The target is a ferredoxin from Archaea.

Target sequence: MPRPKLKINPAKCTGCEMCVSVCTMVHEKVVNPKRSRIRIVKEKNFDFKIIVCMQCEDPACVKACPVNAIYIHEKLNIPIVDSEKCTGCGKCVEACPFKAIWIDPVTKKAIKCDLCMGDPQCVKYCSAEAITYG

Starting nanobody, numbered sequentially along the chain: QVQLVESGGGLVQAGGSLRLSCVVSGSISNIYSMGWYRQAPGKQRELVAAIHSSGTPIYVDSVKGRFTISKDNAKKTVYLQMNSLKPEDTADYFCNLIDYERYGESVWGQGTQVTVSS

All the structures and binding outcomes here are computed predictions, not measurements.

## Trial 1: Y32K+S54W+Y103I

The binder's Y32, in CDR1, hydrogen bonds to target E17 and S21 and rests against E17 and P33. Its S54 grazes target M18, and its Y103 lies against target K34. Is Y32K+S54W+Y103I an upgrade?

No, it is a large predicted downgrade. No reliable bound structure emerges, and the blame cannot be divided among the mutations.

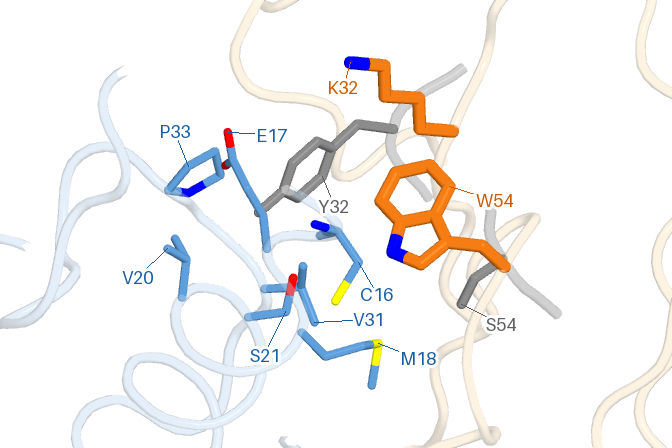
Y32K and S54W laid onto the parent's pose near target C16, E17, M18, S21 and P33, with old side chains gray, new ones orange and target residues blue. In every panel, a dashed line is a polar contact in that particular model; the description keeps to bonds found in a majority of the models.

## Trial 2: T56S+I58F+Y100V

In CDR2, T56 touches target M18, and I58 sits against target M18, S21 and M25. In CDR3, Y100 hydrogen bonds to target E17. Can I order T56S+I58F+Y100V without worrying about losing binding?

No, predicted binding drops sharply, and the pose is uncertain. Both nonpolar packing and a polar contact are altered, so either could matter.

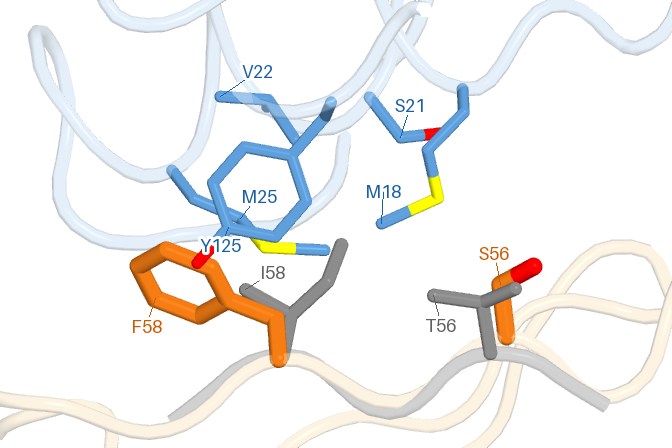
I58F and T56S beside target M18, S21, V22, M25 and Y125.

## Trial 3: Y32T

Threonine replaces the binder tyrosine that reaches target E17, S21 and P33. Does Y32T hurt binding?

Yes, it badly hurts predicted binding, leaving no dependable pose. Threonine also has a hydroxyl, but it is probably too short to reach the same partners or cover the surface the ring does.

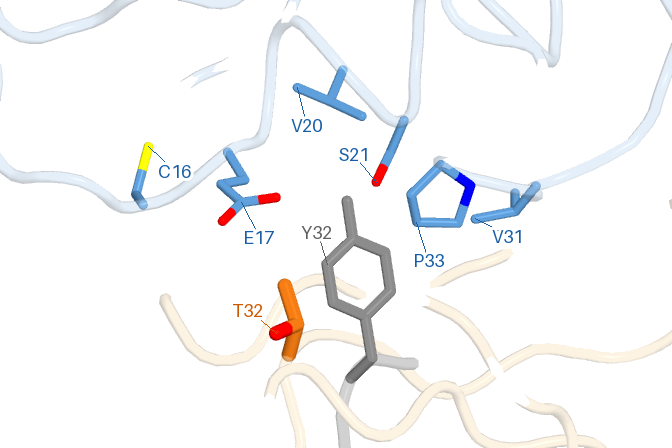
Y32T among target E17, V20, S21, V31 and P33.

## Trial 4: S106E

The binder's S106, in CDR3, has no lasting contact with the target. How should S106E rank against the parent?

Above it in predicted binding, so this becomes the new parent. E106 only brushes target V31, but binder Y103 gains a hydrogen bond to target E17. The benefit may be indirect, through how CDR3 settles.

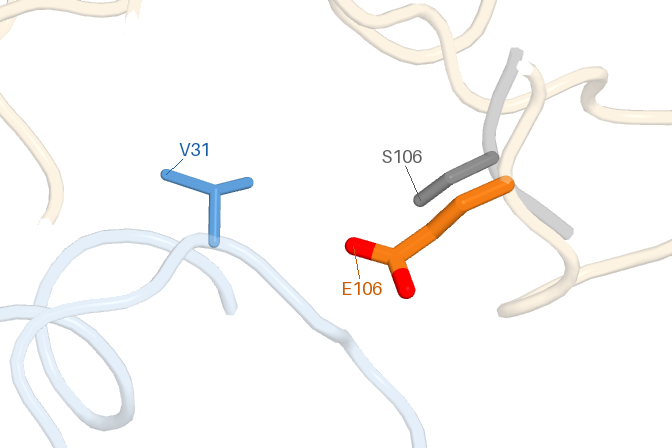
S106E near target V31.

## Trial 5: S54Q

The binder's S54, in CDR2, makes only glancing contact with target M18. Is S54Q an upgrade?

No, it is more of a predicted sidegrade, and the parent stays. The longer glutamine reaches target C16, while binder T56 loses its packing against target M18. The gain and loss may cancel.

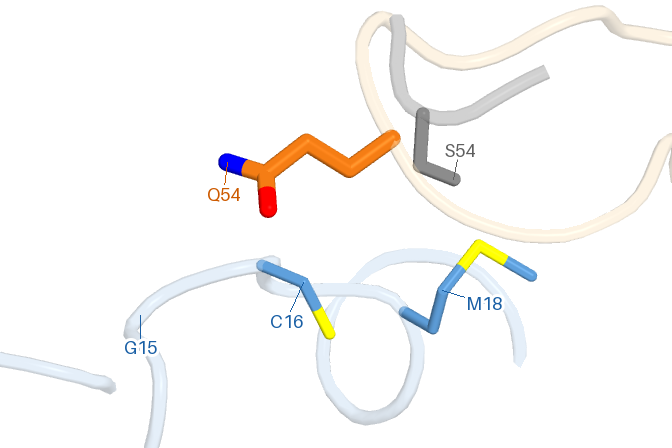
S54Q beside target G15, C16 and M18.

## Trial 6: I58W

The binder's I58 nestles against M18, S21 and M25 on a target helix. Can I order W in its place, I58W, without risking binding?

No, binding is expected to fall steeply. Of those partners, tryptophan keeps only M25. Binder Y32 gains contact with target V31, but binder L47 loses target M25, and Y103 loses its bond to target E17. The site seems to need isoleucine's shape, and not just any hydrophobic group.

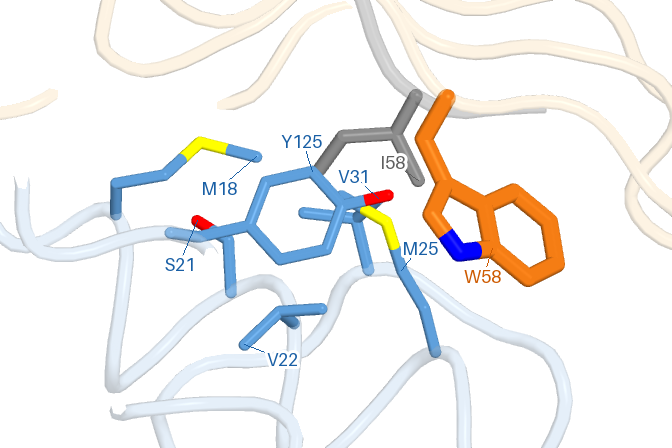
I58W against target M18, S21, V22, M25 and Y125.

## Trial 7: S54P+Y59W

The binder's S54 and Y59 lightly touch target M18 and M25, respectively. Does S54P+Y59W hurt binding?

Yes, the predicted damage is large. P54 has no stable target contact, W59 still just skims M25, and binder Y103 loses its hydrogen bond to target E17. Proline's rigid backbone might distort CDR2, but these modest contact changes do not explain so large a drop.

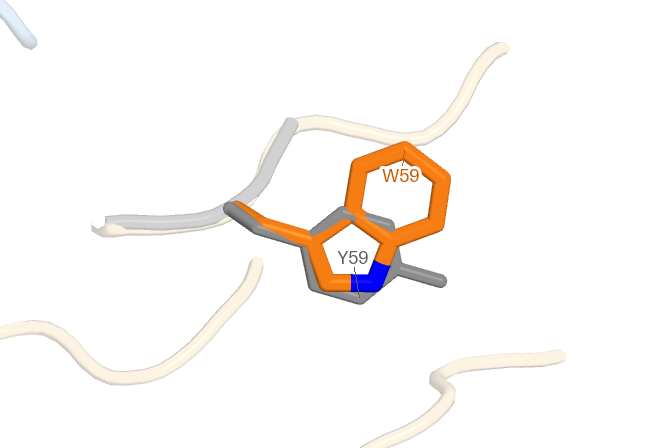
Y59W, with no target residue close enough to be drawn.

## Trial 8: A50W+T56W+I98T

The binder's A50, T56 and I98 rest against target V31, M18 and P33, respectively. Where should A50W+T56W+I98T rank against the parent?

Far below it in predicted binding, with no trustworthy pose. Tryptophan may not fit where a methyl group meets V31, though either of the other mutations could also be responsible.

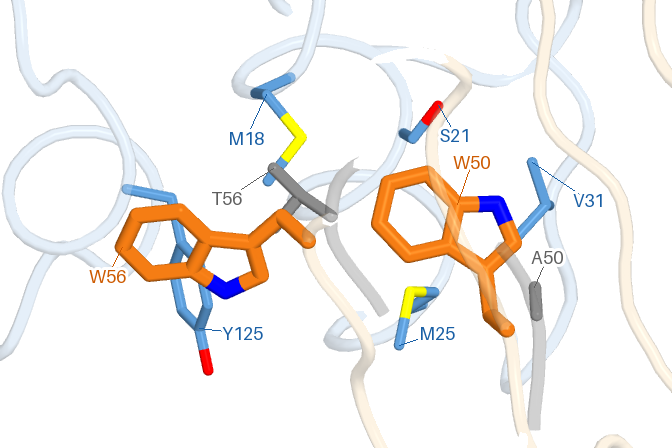
A50W and T56W near target M18, S21, M25, V31 and Y125.

## Trial 9: A50G+Y59H

The binder's A50 meets target V31, while its Y59 grazes target M25. Is A50G+Y59H an upgrade?

No, the prediction is a severe downgrade, and the binder cannot be placed reliably. Glycine removes the methyl group and loosens the backbone, a plausible cost that cannot be separated from that of Y59H.

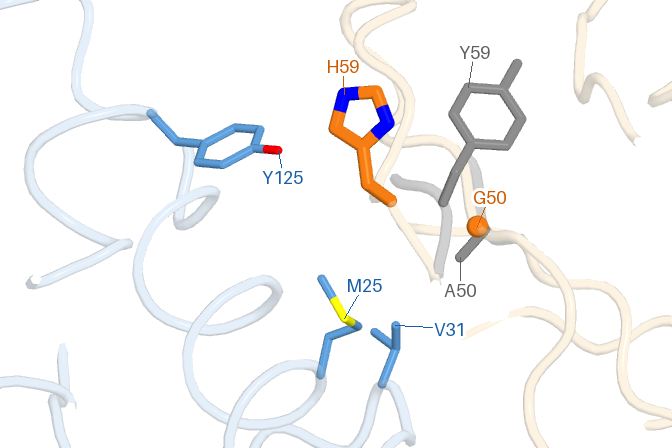
A50G and Y59H near target M25, V31 and Y125.

## Trial 10: S54L+I58A+Y100H

On the binder, S54 brushes target M18, I58 covers target M18, S21 and M25, and Y100 hydrogen bonds to target E17. Can I order S54L+I58A+Y100H and count on keeping binding?

No, computed binding falls a long way, with no clear pose. Alanine probably leaves a gap against the helix, although its effect is not isolated.

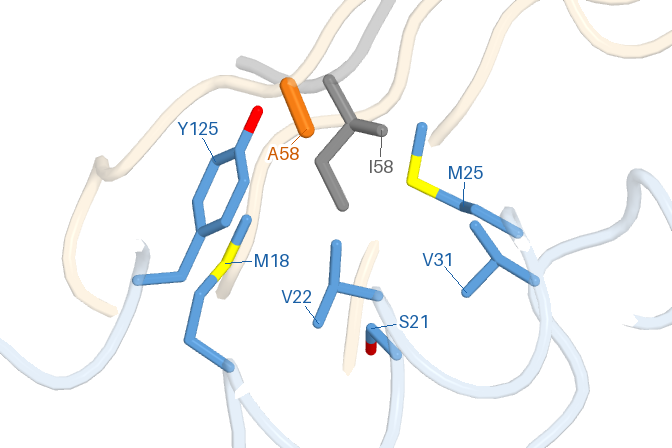
I58A facing target M18, S21, V22, M25 and Y125.

## Trial 11: S33A

The binder's S33, in CDR1, only just reaches target V31. Does S33A hurt binding?

Yes, it hurts predicted binding. Alanine keeps the faint V31 contact, but binder Y103 loses both its hydrogen bond to target E17 and its packing against target P33. The serine hydroxyl may help hold CDR3 in position.

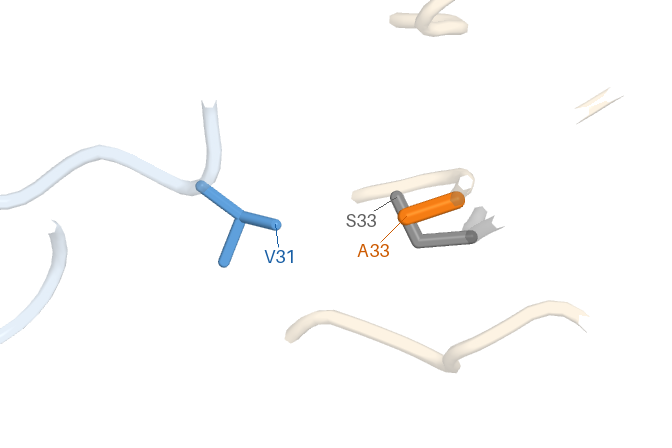
S33A next to target V31.

## Trial 12: I58N+Y103R

The binder's I58 lies against target M18, S21 and M25. In this parent, its Y103 hydrogen bonds to target E17 and presses against E17 and P33. How should I58N+Y103R rank?

Far below the parent in the prediction, without a credible pose. Arginine could in principle pair with E17, but it gives up the ring, and polar asparagine probably suits the methionines poorly. Either mutation could account for the loss.

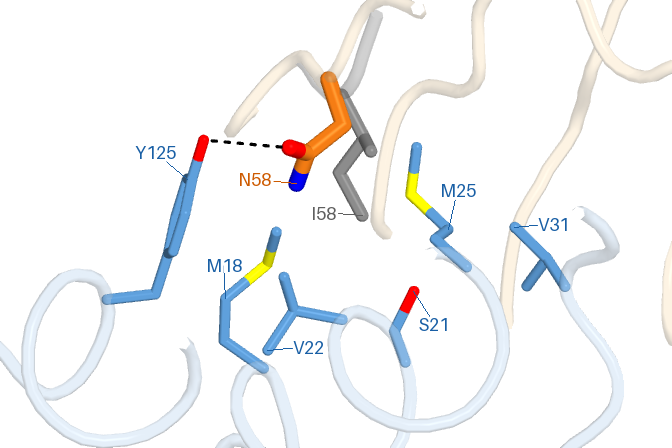
I58N among target M18, S21, V22, M25 and Y125.

## Trial 13: Y32W+Y59E

The binder's Y32 hydrogen bonds to target E17 and S21 and leans on E17 and P33, while its Y59 skims target M25. Is Y32W+Y59E an upgrade?

No, it is a predicted downgrade. W32 keeps the E17 bond and spreads over target E17, V20, S21, V31 and P33, but loses the S21 bond. E59 makes no lasting contact. The broader packing may not repay that lost bond, or the new charge at 59 may be the cost.

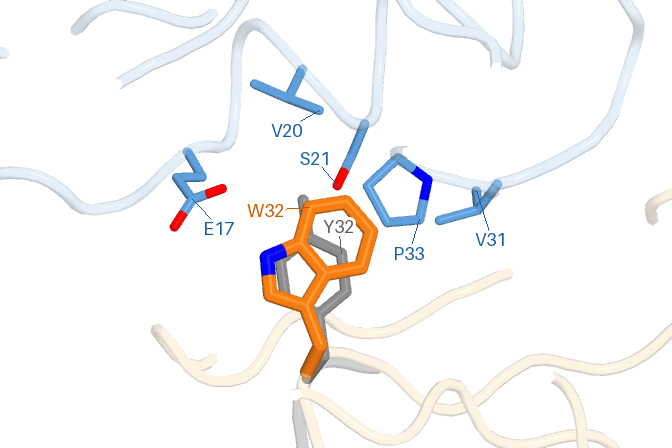
Y32W against target E17, V20, S21, V31 and P33.

## Trial 14: S54Q+G104Y

The binder's S54 grazes target M18, and its G104 lightly touches the target loop at N32, P33 and K34. Can I order S54Q+G104Y without worrying about losing binding?

Yes, binding is predicted to improve, and both mutations join the parent. Q54 meets target C16, while Y104 lies against target P33 and K34 and hydrogen bonds to E17. Binder I98 gains target V31, and the bond from Y32 to target E17 shifts to that residue's backbone. Binder H52 loses its bond to target C16 and its packing against E17.

Since S54Q alone makes little difference in the same parent, G104Y is the likely source of the gain, perhaps by filling space that glycine leaves empty.

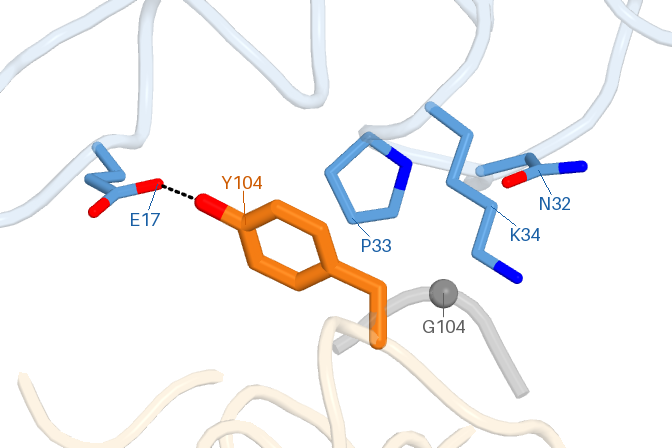
G104Y beside target E17, N32, P33 and K34.

## Trial 15: D99L+Y100F

In CDR3, D99 has no persistent target contact, and Y100 hydrogen bonds to target E17. Does D99L+Y100F hurt binding?

Yes, modelled binding weakens. F100 touches E17 but lacks the hydroxyl to bond with it, and L99 still finds no steady partner. The missing bond is a reasonable suspect, though D99 might also support the loop's shape.

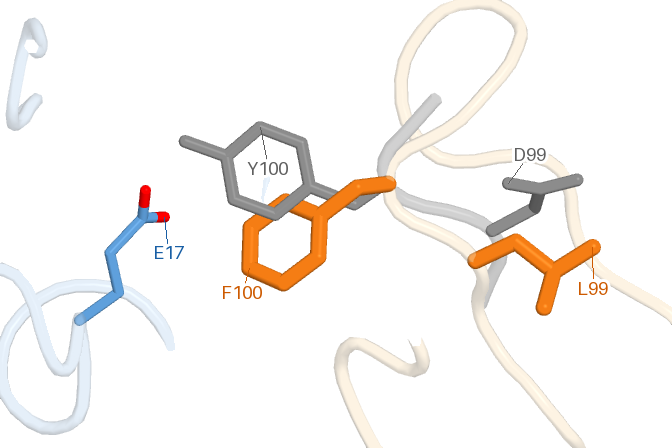
Y100F and D99L with target E17.

## Trial 16: H52Q+P57Y+I98N

The binder's H52 now sits against target M18 and S21 and hydrogen bonds to S21. Its P57 brushes target Y125, and its I98 rests on target V31 and P33. How should H52Q+P57Y+I98N rank against the parent?

Far below it in predicted binding, and no convincing complex forms. A polar residue against valine and proline may be costly, as may losing the rigidity of P57, but neither change is tested alone.

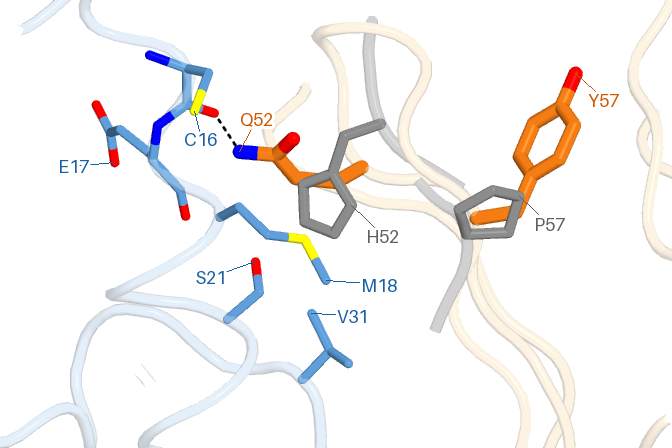
H52Q and P57Y near target C16, E17, M18, S21 and V31.

## Trial 17: H52N+T56M+R102Y

The binder's H52 contacts target M18 and S21, its T56 now touches target Y125, and its R102 has no steady partner on the target. Is H52N+T56M+R102Y an upgrade?

Yes, it is a predicted upgrade and becomes the parent. N52 hydrogen bonds to the backbone of target C16, M56 lies against target C16 and M18, and Y102 makes no stable contact.

Elsewhere, binder I58 trades target M18 for Y125, and binder V60 reaches target M25. The bond from Y32 moves from the backbone of target E17 back to its side chain, and its bond to S21 is lost. A compact polar residue beside a flexible nonpolar one may suit this patch, but no single mutation can take the credit.

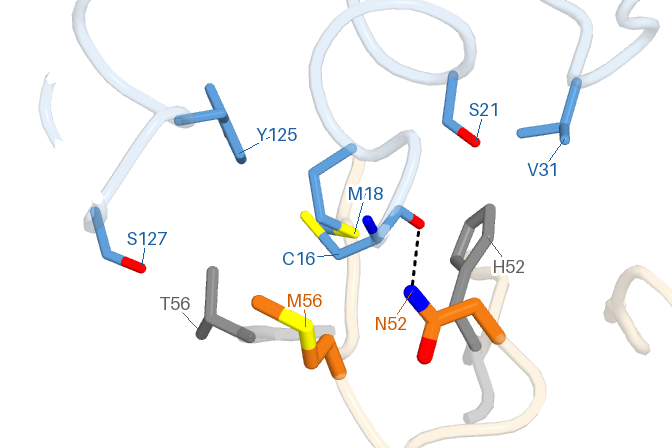
H52N and T56M near target C16, M18, S21 and Y125.

## Trial 18: N52F

The binder's N52 hydrogen bonds to the backbone of target C16. Can I order N52F without fear of losing binding?

No, predicted binding drops heavily. Phenylalanine cannot make that bond and instead sits against target M18, S21 and V31. Binder Y32 switches its bond from target E17 to S21, and Y100 gains packing against E17, while M56 loses target C16 and I58 loses target S21. The bulky nonpolar ring probably displaces its neighbours.

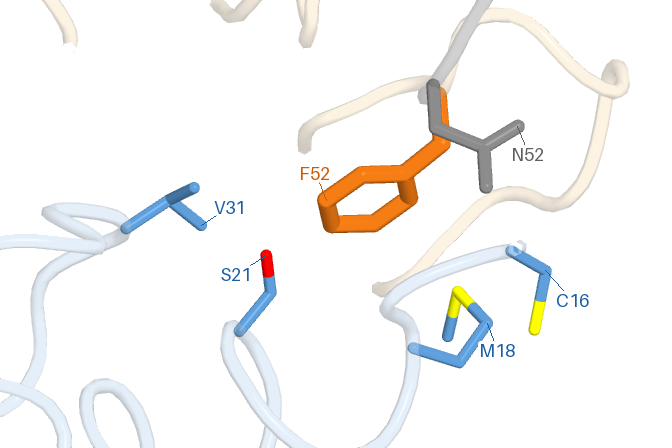
N52F among target C16, M18, S21 and V31.

## What this target wants

The best design comes from trial 17. It carries H52N+S54Q+T56M+R102Y+G104Y+S106E and is predicted to bind far better than the starting nanobody, with a confidently modelled interface.

Final sequence: QVQLVESGGGLVQAGGSLRLSCVVSGSISNIYSMGWYRQAPGKQRELVAAINSQGMPIYVDSVKGRFTISKDNAKKTVYLQMNSLKPEDTADYFCNLIDYEYYYEEVWGQGTQVTVSS

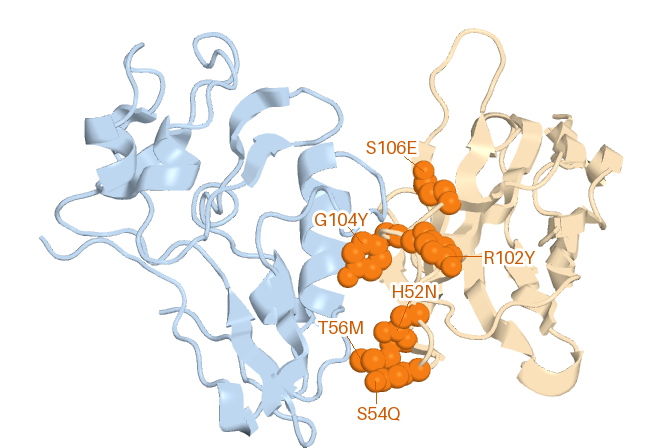
The whole final complex, with the target pale blue, the binder pale orange and the side chains that differ from the start as orange spheres.

The predictions favor closely fitting nonpolar side chains along the target helix. Binder I58 meets target S21, V22, M25 and nearby Y125, M56 covers target C16 and M18, and L47 and V60 also touch target M25. On the target loop from V30 to K34, binder Y37, L47, A50 and I98 supply the packing, with Y37 bonding to the backbone of target V31. A tyrosine at binder position 104 extends this cover over target P33 and K34.

Around target C16 and E17, they favor side chains that can hydrogen bond: tyrosine at binder position 32, compact asparagine at 52 and, less certainly, tyrosine at 100. They also prefer serine at 33 and glutamate at 106, which hardly touch the target and may work by positioning CDR3.

The single mutations argue most clearly against shrinking binder Y32 to threonine, removing the S33 hydroxyl, or putting a large nonpolar ring at 52 or 58. Every variant that changes A50, Y59 or I98 is also predicted to bind worse, though always alongside other mutations, so that warning is less certain.